The site on this target, an RNA polymerase sigma subunit from Hallella, poses a mixed chemical problem. Its largely helical surface sets leucine, isoleucine, valine, methionine and proline side chains among charged and polar ones, so a binder must cover nonpolar patches while accommodating the groups beside them. All structures and binding outcomes described here are computed, and none is measured.

The target sequence is: MDALSNRLAAFLRLMRSSALLITDGDRANMDVLLTMLGALDKDIVESYFGLRNQAPQSVEQLAAKHHISVEQMQHIIDTDLRRIAISPEWQMMWRKLPELVKKRAEAMHL

The starting design, a 78-residue helical minibinder, is: SEEEREAARLAKELLGIDAETYARYYRFMVESRALVRANAGLSEEELDRIYRERYREYQRRFPGIPISEEDFRARLSA

In silico complex, binder last:
Amino acid sequence: MDALSNRLAAFLRLMRSSALLITDGDRANMDVLLTMLGALDKDIVESYFGLRNQAPQSVEQLAAKHHISVEQMQHIIDTDLRRIAISPEWQMMWRKLPELVKKRAEAMHL
Amino acid sequence: SEEEREAARLAKELLGIDAETYARYYRFMVESRALVRANAGLSEEELDRIYRERYREYQRRFPGIPISEEDFRARLSA
């Protein structure tokens, strides 16, 4: 997956794992961006990353739940991440994040 | 920059738009958010008019990048 989408994925993982580093304002902004995907795709992404007080679901679990192949579900998640990654709103949001937050997110990517 | 080139590459792959169209789209969305913020003190009716007019302009300029009016407004106000 491309570097821009990986950055977004790392931020979403940090959102789940670190209540203190990610502000309520940034969480609200990300929620708006996830709404861009439509309700079904937003739920898929939130479930995959374990957001909104739920355990993360694997691609295999989501594929079974939605009656499609693992390959098709992976493609949906990758495409959803790319759509947000190219958005001006996400790119501006990332640029404004504190350097500590950026370093922590980039460390999760590794 | 390399990030801008990669974003344009993804936009072409995902949306079928060229780098110039992606740059115009990016600039339009940034300017639209700034416009809404500059007018944050206006009444709900006046802001509603601004959102509607800006959305119509979006539709004229970017027919290849469809977005619902509801989603467009949410992205500008976030």

The binder's first helix lies against target Leu4, Arg82 and Ile86, its second covers Pro88 to Met92, and its C-terminal end reaches Val32 and Met36. Each candidate is built on and compared with the template, meaning the best design so far. Changes always refer to the binder.

The first candidate combines E13L and L15K in helix 1, where Glu13 grazes target Arg82 and Leu15 rests on target Ile86. It is likely a far poorer binder than the template, and no reliable placement emerges. Trading an acid near arginine for leucine, or putting a charge beside isoleucine, could each be responsible.

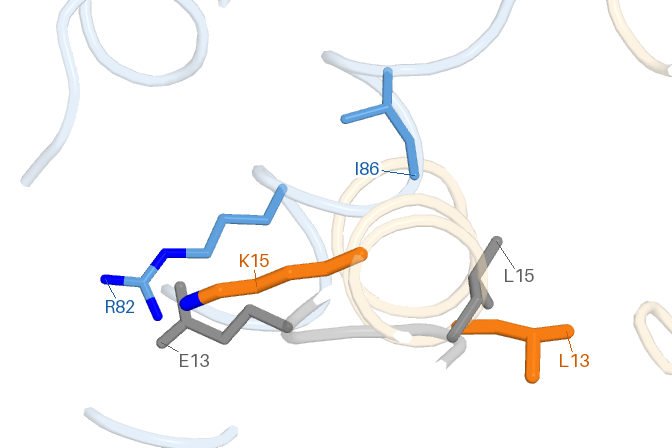
L15K and E13L overlaid on the template's pose near target Arg82 and Ile86, with old side chains gray, new ones orange and target residues blue. These views use one predicted model apiece and draw its polar contacts as dashes; the discussion ignores those that don't recur across predictions.

The next candidate carries L10F, A11L and R33K. Binder Leu10 lies against target Asp2, Leu4 and Ile86, Ala11 brushes Ile86, and Arg33 in helix 2 leans on target Glu89. Together these changes sharply weaken predicted affinity, leaving the complex poorly defined. Larger side chains may crowd Ile86, although the lysine cannot be excluded.

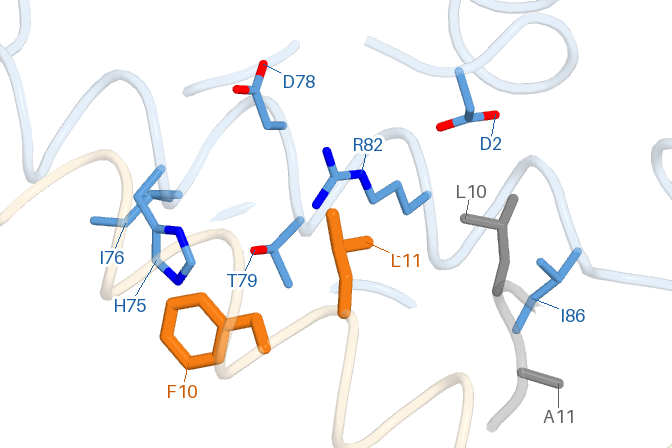
L10F and A11L overlaid on the template's pose near target Asp2, Thr79, Arg82 and Ile86.

R33H replaces that same arginine beside target Glu89, while R73E alters a helix 4 position with no persistent target contact. The predicted consequence is greatly strengthened binding, and both changes enter the template. Binder His33 hydrogen-bonds to Glu89 and fits against it and target Met92, while Glu73 stays off the interface. A compact, polar ring plausibly suits this junction of acid and methionine, but neither change is tested alone. The gain comes despite a new like-charge approach between binder Arg37 and target Lys96.

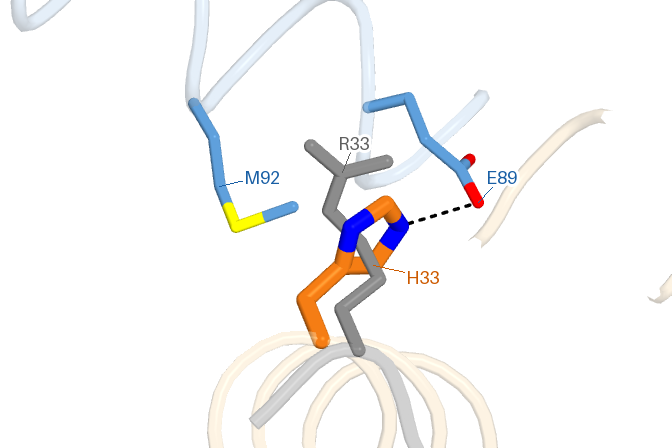
R33H with target Glu89 and Met92.

A7L enlarges a helix 1 alanine that only skims target Leu4, Ile86 and Gln91. The candidate is likely on par with the template, which is retained. Leucine now sits firmly against those residues, and binder Glu3, Leu10 and Leu14 add contacts with target Leu4, Arg82 and Ile86, respectively. The space seems to accept leucine, but fuller contact brings no clear benefit here.

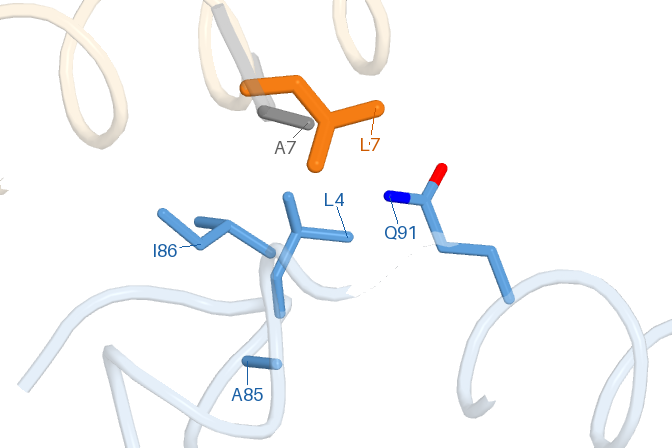
A7L with target Leu4, Ala85, Ile86 and Gln91.

A11G, Y26F and A74M are introduced together. Binder Ala11 and Ala74 lightly touch target Ile86 and Val32, respectively, while Tyr26 in helix 2 covers target Pro88 and Gln91 and hydrogen-bonds to Arg95. Predicted affinity falls steeply, and no dependable complex forms in the model. Phenylalanine lacks the bonding hydroxyl and glycine tends to destabilize helices, but the separate effects are unresolved.

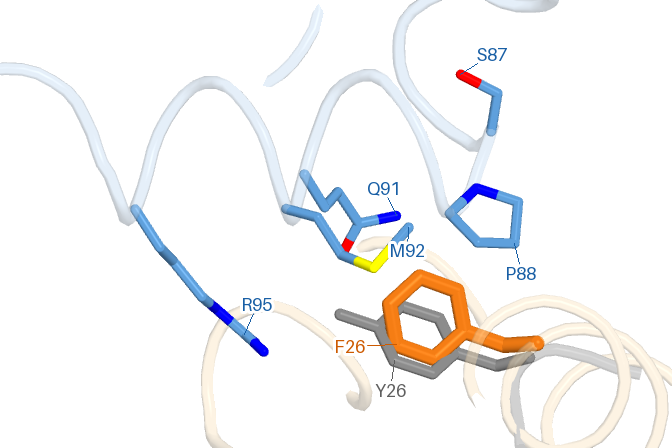
Y26F overlaid on the template's pose near target Pro88, Gln91, Met92 and Arg95.

E6K reverses a charge in helix 1. Binder Glu6 sits near the similarly charged target Asp2, contacts target Ala3 and Leu4, and hydrogen-bonds to the Ala3 backbone. The result is much weaker predicted binding, with no settled placement. A carboxylate can accept a bond from a backbone amide whereas lysine's amine cannot, so that bond may matter more than the apparent repulsion.

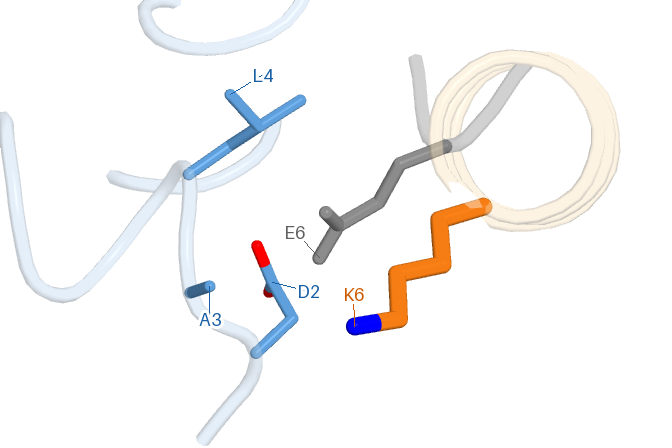
E6K overlaid on the template's pose near target Asp2, Ala3 and Leu4.

A78I alters the binder's C-terminal residue, an alanine resting on target Val32. This is likely a better binder than the template, and it takes over that role. Isoleucine keeps the Val32 contact and extends to target Asn29, Leu33 and Glu89. The gain belongs to this single change and probably reflects better coverage of a partly nonpolar patch.

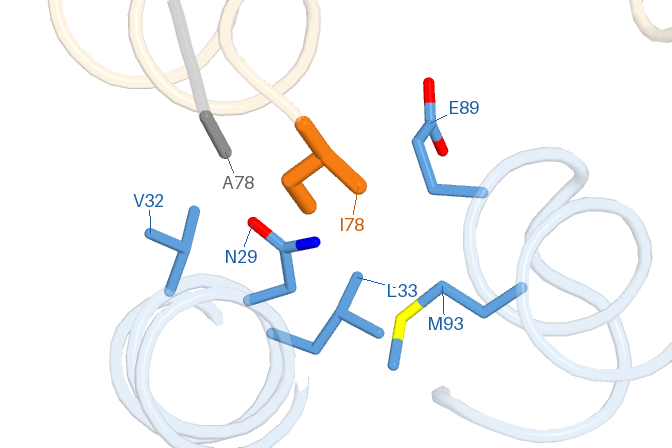
A78I with target Asn29, Val32, Leu33, Glu89 and Met93.

L10N puts an amide in place of the binder leucine spanning target Asp2, Leu4 and Ile86. The change markedly weakens predicted affinity. Asparagine keeps only a glancing contact with Ile86, and binder His33 no longer nestles against target Glu89. A shorter, polar side chain apparently cannot cover this hydrophobic spot, and the disturbance seems to reach helix 2.

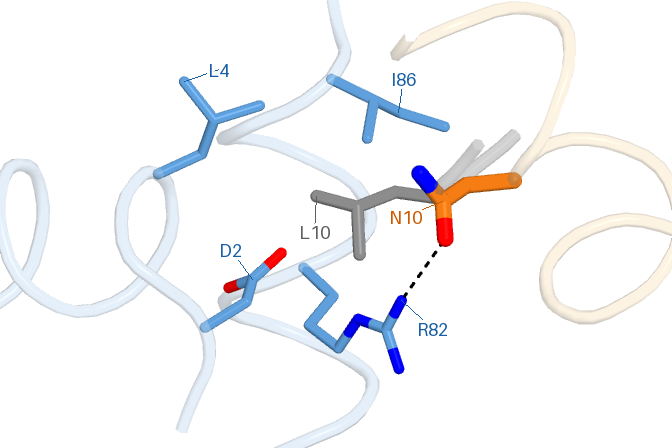
L10N with target Asp2, Leu4, Arg82 and Ile86.

L10H revisits the same leucine, together with H33Q at the binder histidine that engages target Glu89 and Met92. Binding is expected to be greatly weakened, and the model finds no convincing arrangement. A polar ring beside target Leu4 and Ile86 could repeat the difficulty seen with asparagine, though the loss of His33 may also contribute.

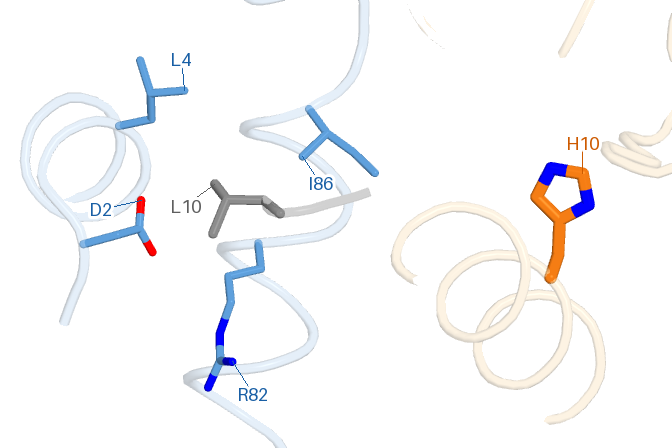
L10H overlaid on the template's pose near target Asp2, Leu4, Arg82 and Ile86.

Y26N shortens the binder tyrosine lying over target Pro88 and Gln91. The candidate is likely a much poorer binder than the template. Asparagine still meets Pro88 but not Gln91, and binder Leu10 and Leu15 lose their respective contacts with target Leu4 and Ile86, although Glu3 gains one with Leu4. Tyrosine's broad ring may help seat both helices.

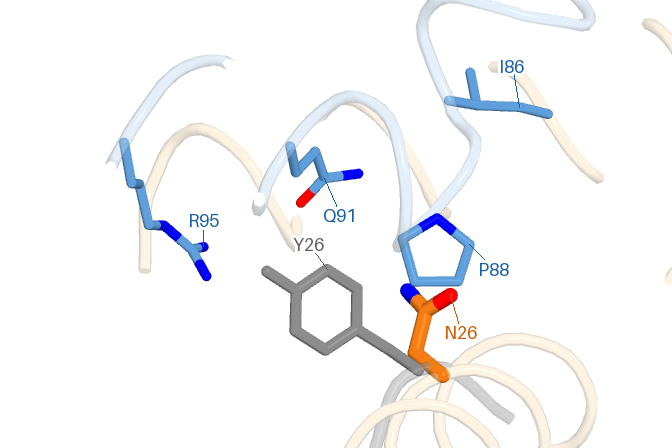
Y26N with target Ile86, Pro88, Gln91 and Arg95.

A11L, L15M and R75P form the next candidate. Binder Ala11 grazes target Ile86 and Leu15 rests on it, while Arg75 in helix 4 lies along target Met36 and forms a salt bridge with Glu89. Predicted affinity drops severely, and the binder's position becomes uncertain. Proline removes the charge pairing and can distort a helix, but either change near Ile86 could share responsibility.

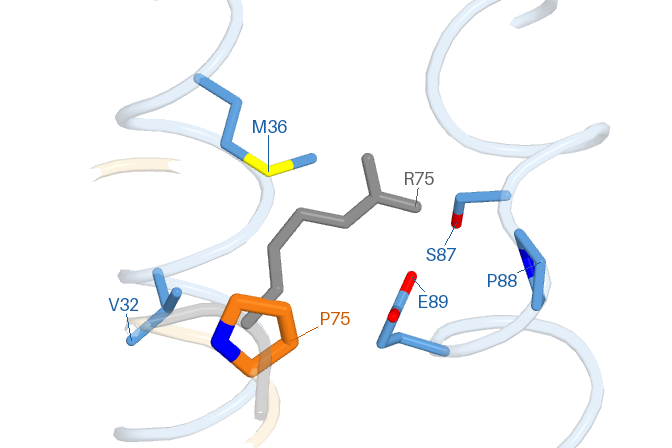
R75P overlaid on the template's pose near target Val32, Met36, Pro88 and Glu89.

A8L alters a helix 1 position without lasting target contact, and I78L replaces the binder isoleucine against target Asn29, Val32, Leu33 and Glu89. The computed consequence is far weaker binding. Leu78 reaches the same neighbors and Leu8 stays off the target, so their contacts do not explain the loss. Elsewhere, binder Leu10 releases target Leu4 and Leu15 releases target Ile86, suggesting a shift that new contacts from binder Glu3, Leu14 and Tyr26 do not offset.

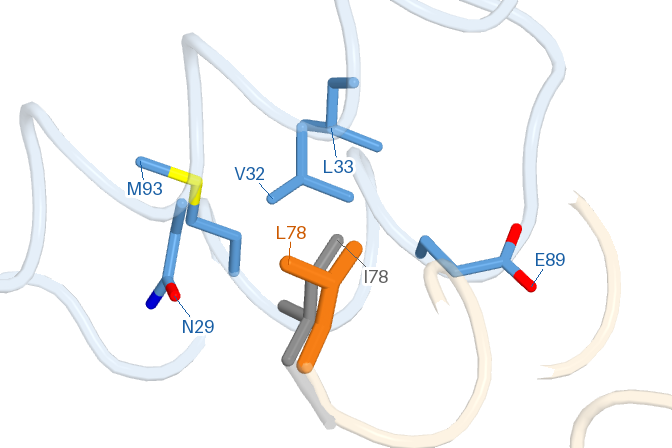
I78L with target Asn29, Val32, Leu33, Glu89 and Met93.

L14G and Y25I affect neighboring helices. Binder Leu14 lies against target Arg82 and Arg83, and Tyr25 against target Pro88. The pair likely makes a far poorer binder than the template, with no trustworthy binding geometry. Glycine offers no side chain to cover the arginines, and isoleucine lacks a flat face for proline, so either loss may matter.

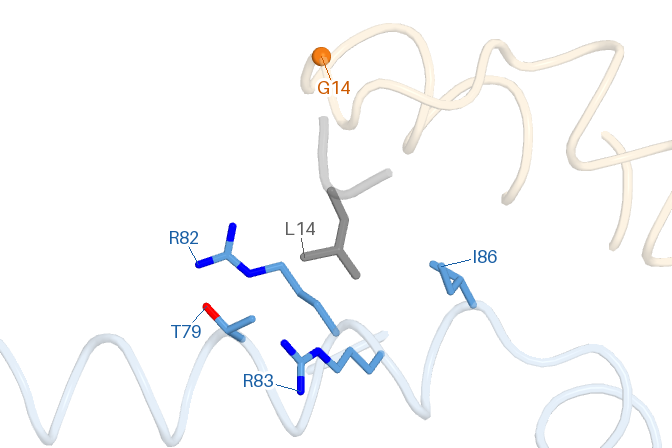
L14G overlaid on the template's pose near target Thr79, Arg82, Arg83 and Ile86.

E3D, L10P and L15F all fall in helix 1. Binder Glu3 pairs with target Arg7, Leu10 contacts target Asp2, Leu4 and Ile86, and Leu15 also meets Ile86. These changes heavily weaken predicted affinity and leave the interface unresolved. Proline in mid-helix is a plausible cause, alongside the shorter acid and the bulkier ring.

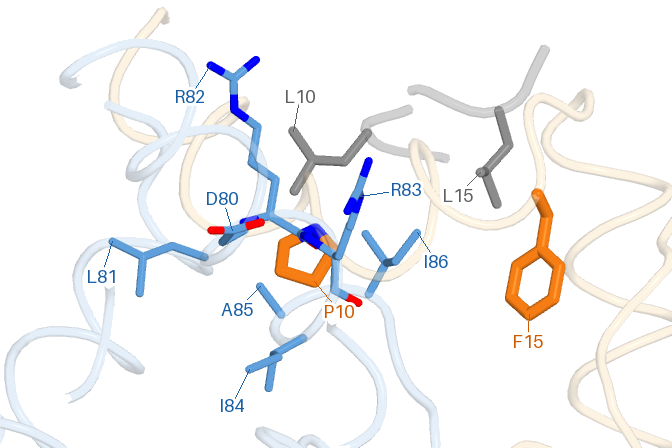
L10P and L15F overlaid on the template's pose near target Arg82, Arg83, Ala85 and Ile86.

A7L returns with S68P and A74Y. Binder Ala7 skims target Leu4, Ile86 and Gln91, Ser68 occupies a loop without steady target contact, and Ala74 brushes target Val32. The consequence is strengthened predicted binding, and all three changes join the template. Leu7 fills its site as before, Tyr74 covers target Val32 and Thr35, and Pro68 remains off the interface. Binder Glu13 gains a salt bridge with target Arg82, while Glu3 and Leu10 add contacts with target Leu4 and Arg82, respectively. Because A7L alone is about neutral in an earlier template, the tyrosine's coverage or a stiffer loop may supply the gain, but neither is isolated.

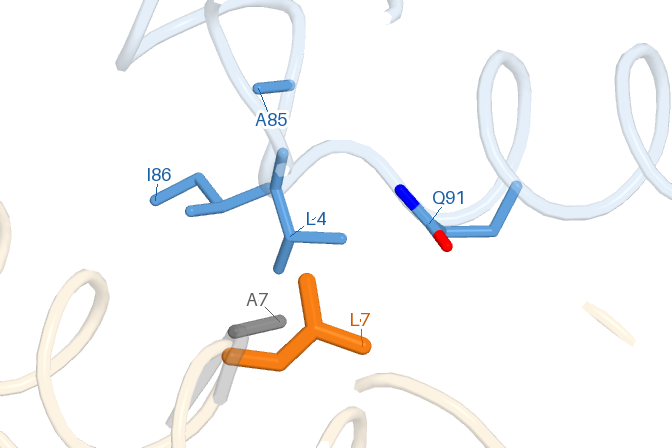
A7L with target Leu4, Ala85, Ile86 and Gln91.

A8F and E73Q alter positions with no regular target contact, and Y26K replaces the binder tyrosine that covers target Pro88 and Gln91 and bonds to Arg95. The candidate is likely a much poorer binder than the template. It docks differently, with Lys26 just reaching target Met36 and Glu89, and Phe8 and Gln73 still off the interface. Losing the ring and bringing positive charge toward Arg95 could disfavor the original arrangement, though the other changes may contribute.

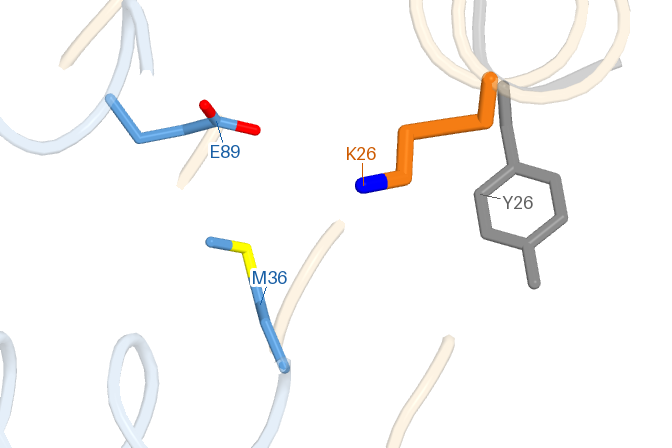
Y26K with target Met36 and Glu89, with the old binder overlaid on the new pose.

L7W, M29L and H33Y are combined next. Binder Leu7 contacts target Leu4, Ile86 and Gln91, Met29 lies on target Pro88, and His33 engages target Glu89 and Met92. Predicted affinity is greatly reduced, and no clear binding mode emerges. Tryptophan may overfill a space that accepts alanine or leucine, but the helix 2 changes could equally be responsible.

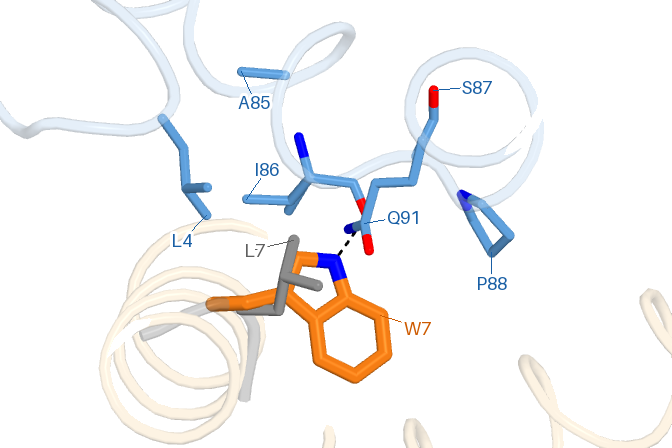
L7W with target Leu4, Ile86, Pro88 and Gln91.

E13N, L15Y and V30L replace, respectively, the binder residues that pair with target Arg82, rest on target Ile86 and contact target Met92. The expected consequence is strongly weakened binding. Tyr15 and Leu30 keep the same partners, whereas Asn13 has no stable target contact. The missing salt bridge is the most visible loss, although the larger side chains may also fit less well.

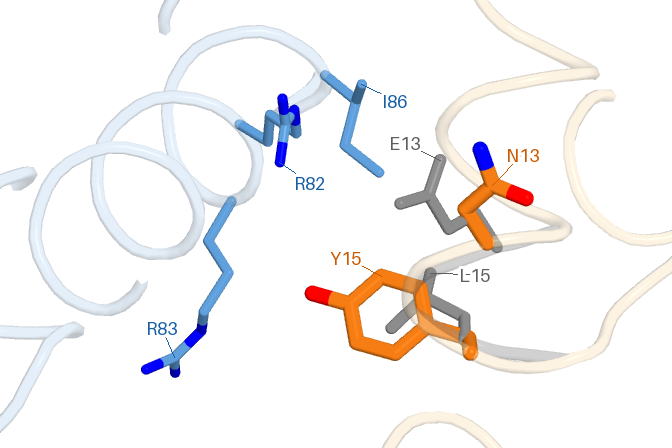
L15Y and E13N with target Arg82, Arg83 and Ile86.

The best design overall carries A7L, R33H, S68P, R73E, A74Y and A78I. It has a confidently modelled interface and is predicted to bind far better than the starting design.

Its sequence is: SEEERELARLAKELLGIDAETYARYYRFMVESHALVRANAGLSEEELDRIYRERYREYQRRFPGIPIPEEDFEYRLSI

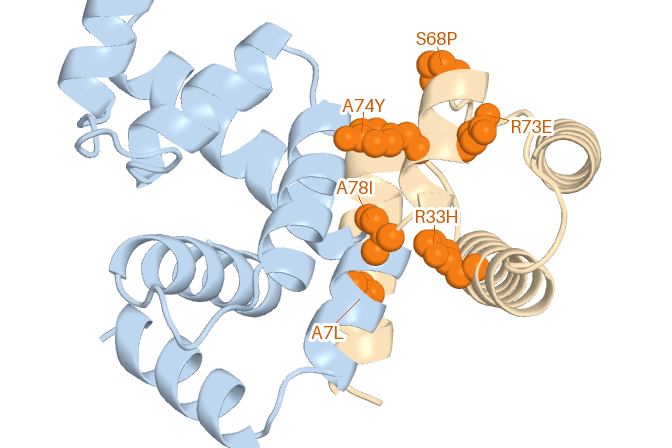
The final complex, with the target pale blue, the binder pale orange and side chains that differ from the start shown as orange spheres.

For this target, the predictions favor an aliphatic helix 1 face against target Leu4, Arg82 and Ile86. Binder Leu10 has the most direct support, flanked by Leu14 and Leu15, while position 7 accepts alanine or leucine. Acidic residues border this face: binder Glu3 and Glu13 pair with target Arg7 and Arg82, and Glu6 is preferred over lysine despite the nearby target Asp2.

Over target Pro88 and Gln91, the predictions favor binder Tyr26, accompanied by Tyr25 and Met29 on the proline and Val30 on target Met92. Binder His33 and Arg75 supply polar partners for target Glu89. Around target Val32, binder Ile78 is favored over alanine, and Tyr74 extends the coverage, although the evidence for Tyr74 and His33 comes from combined changes.

The clearest changes to avoid are asparagine at binder position 10 or 26 and lysine at position 6, each predicted to be very costly alone. Helical glycine or proline, added bulk at positions 8 and 11, and replacements of Leu15 also accompany large predicted losses, but only in combinations, so they warrant caution rather than firm exclusion.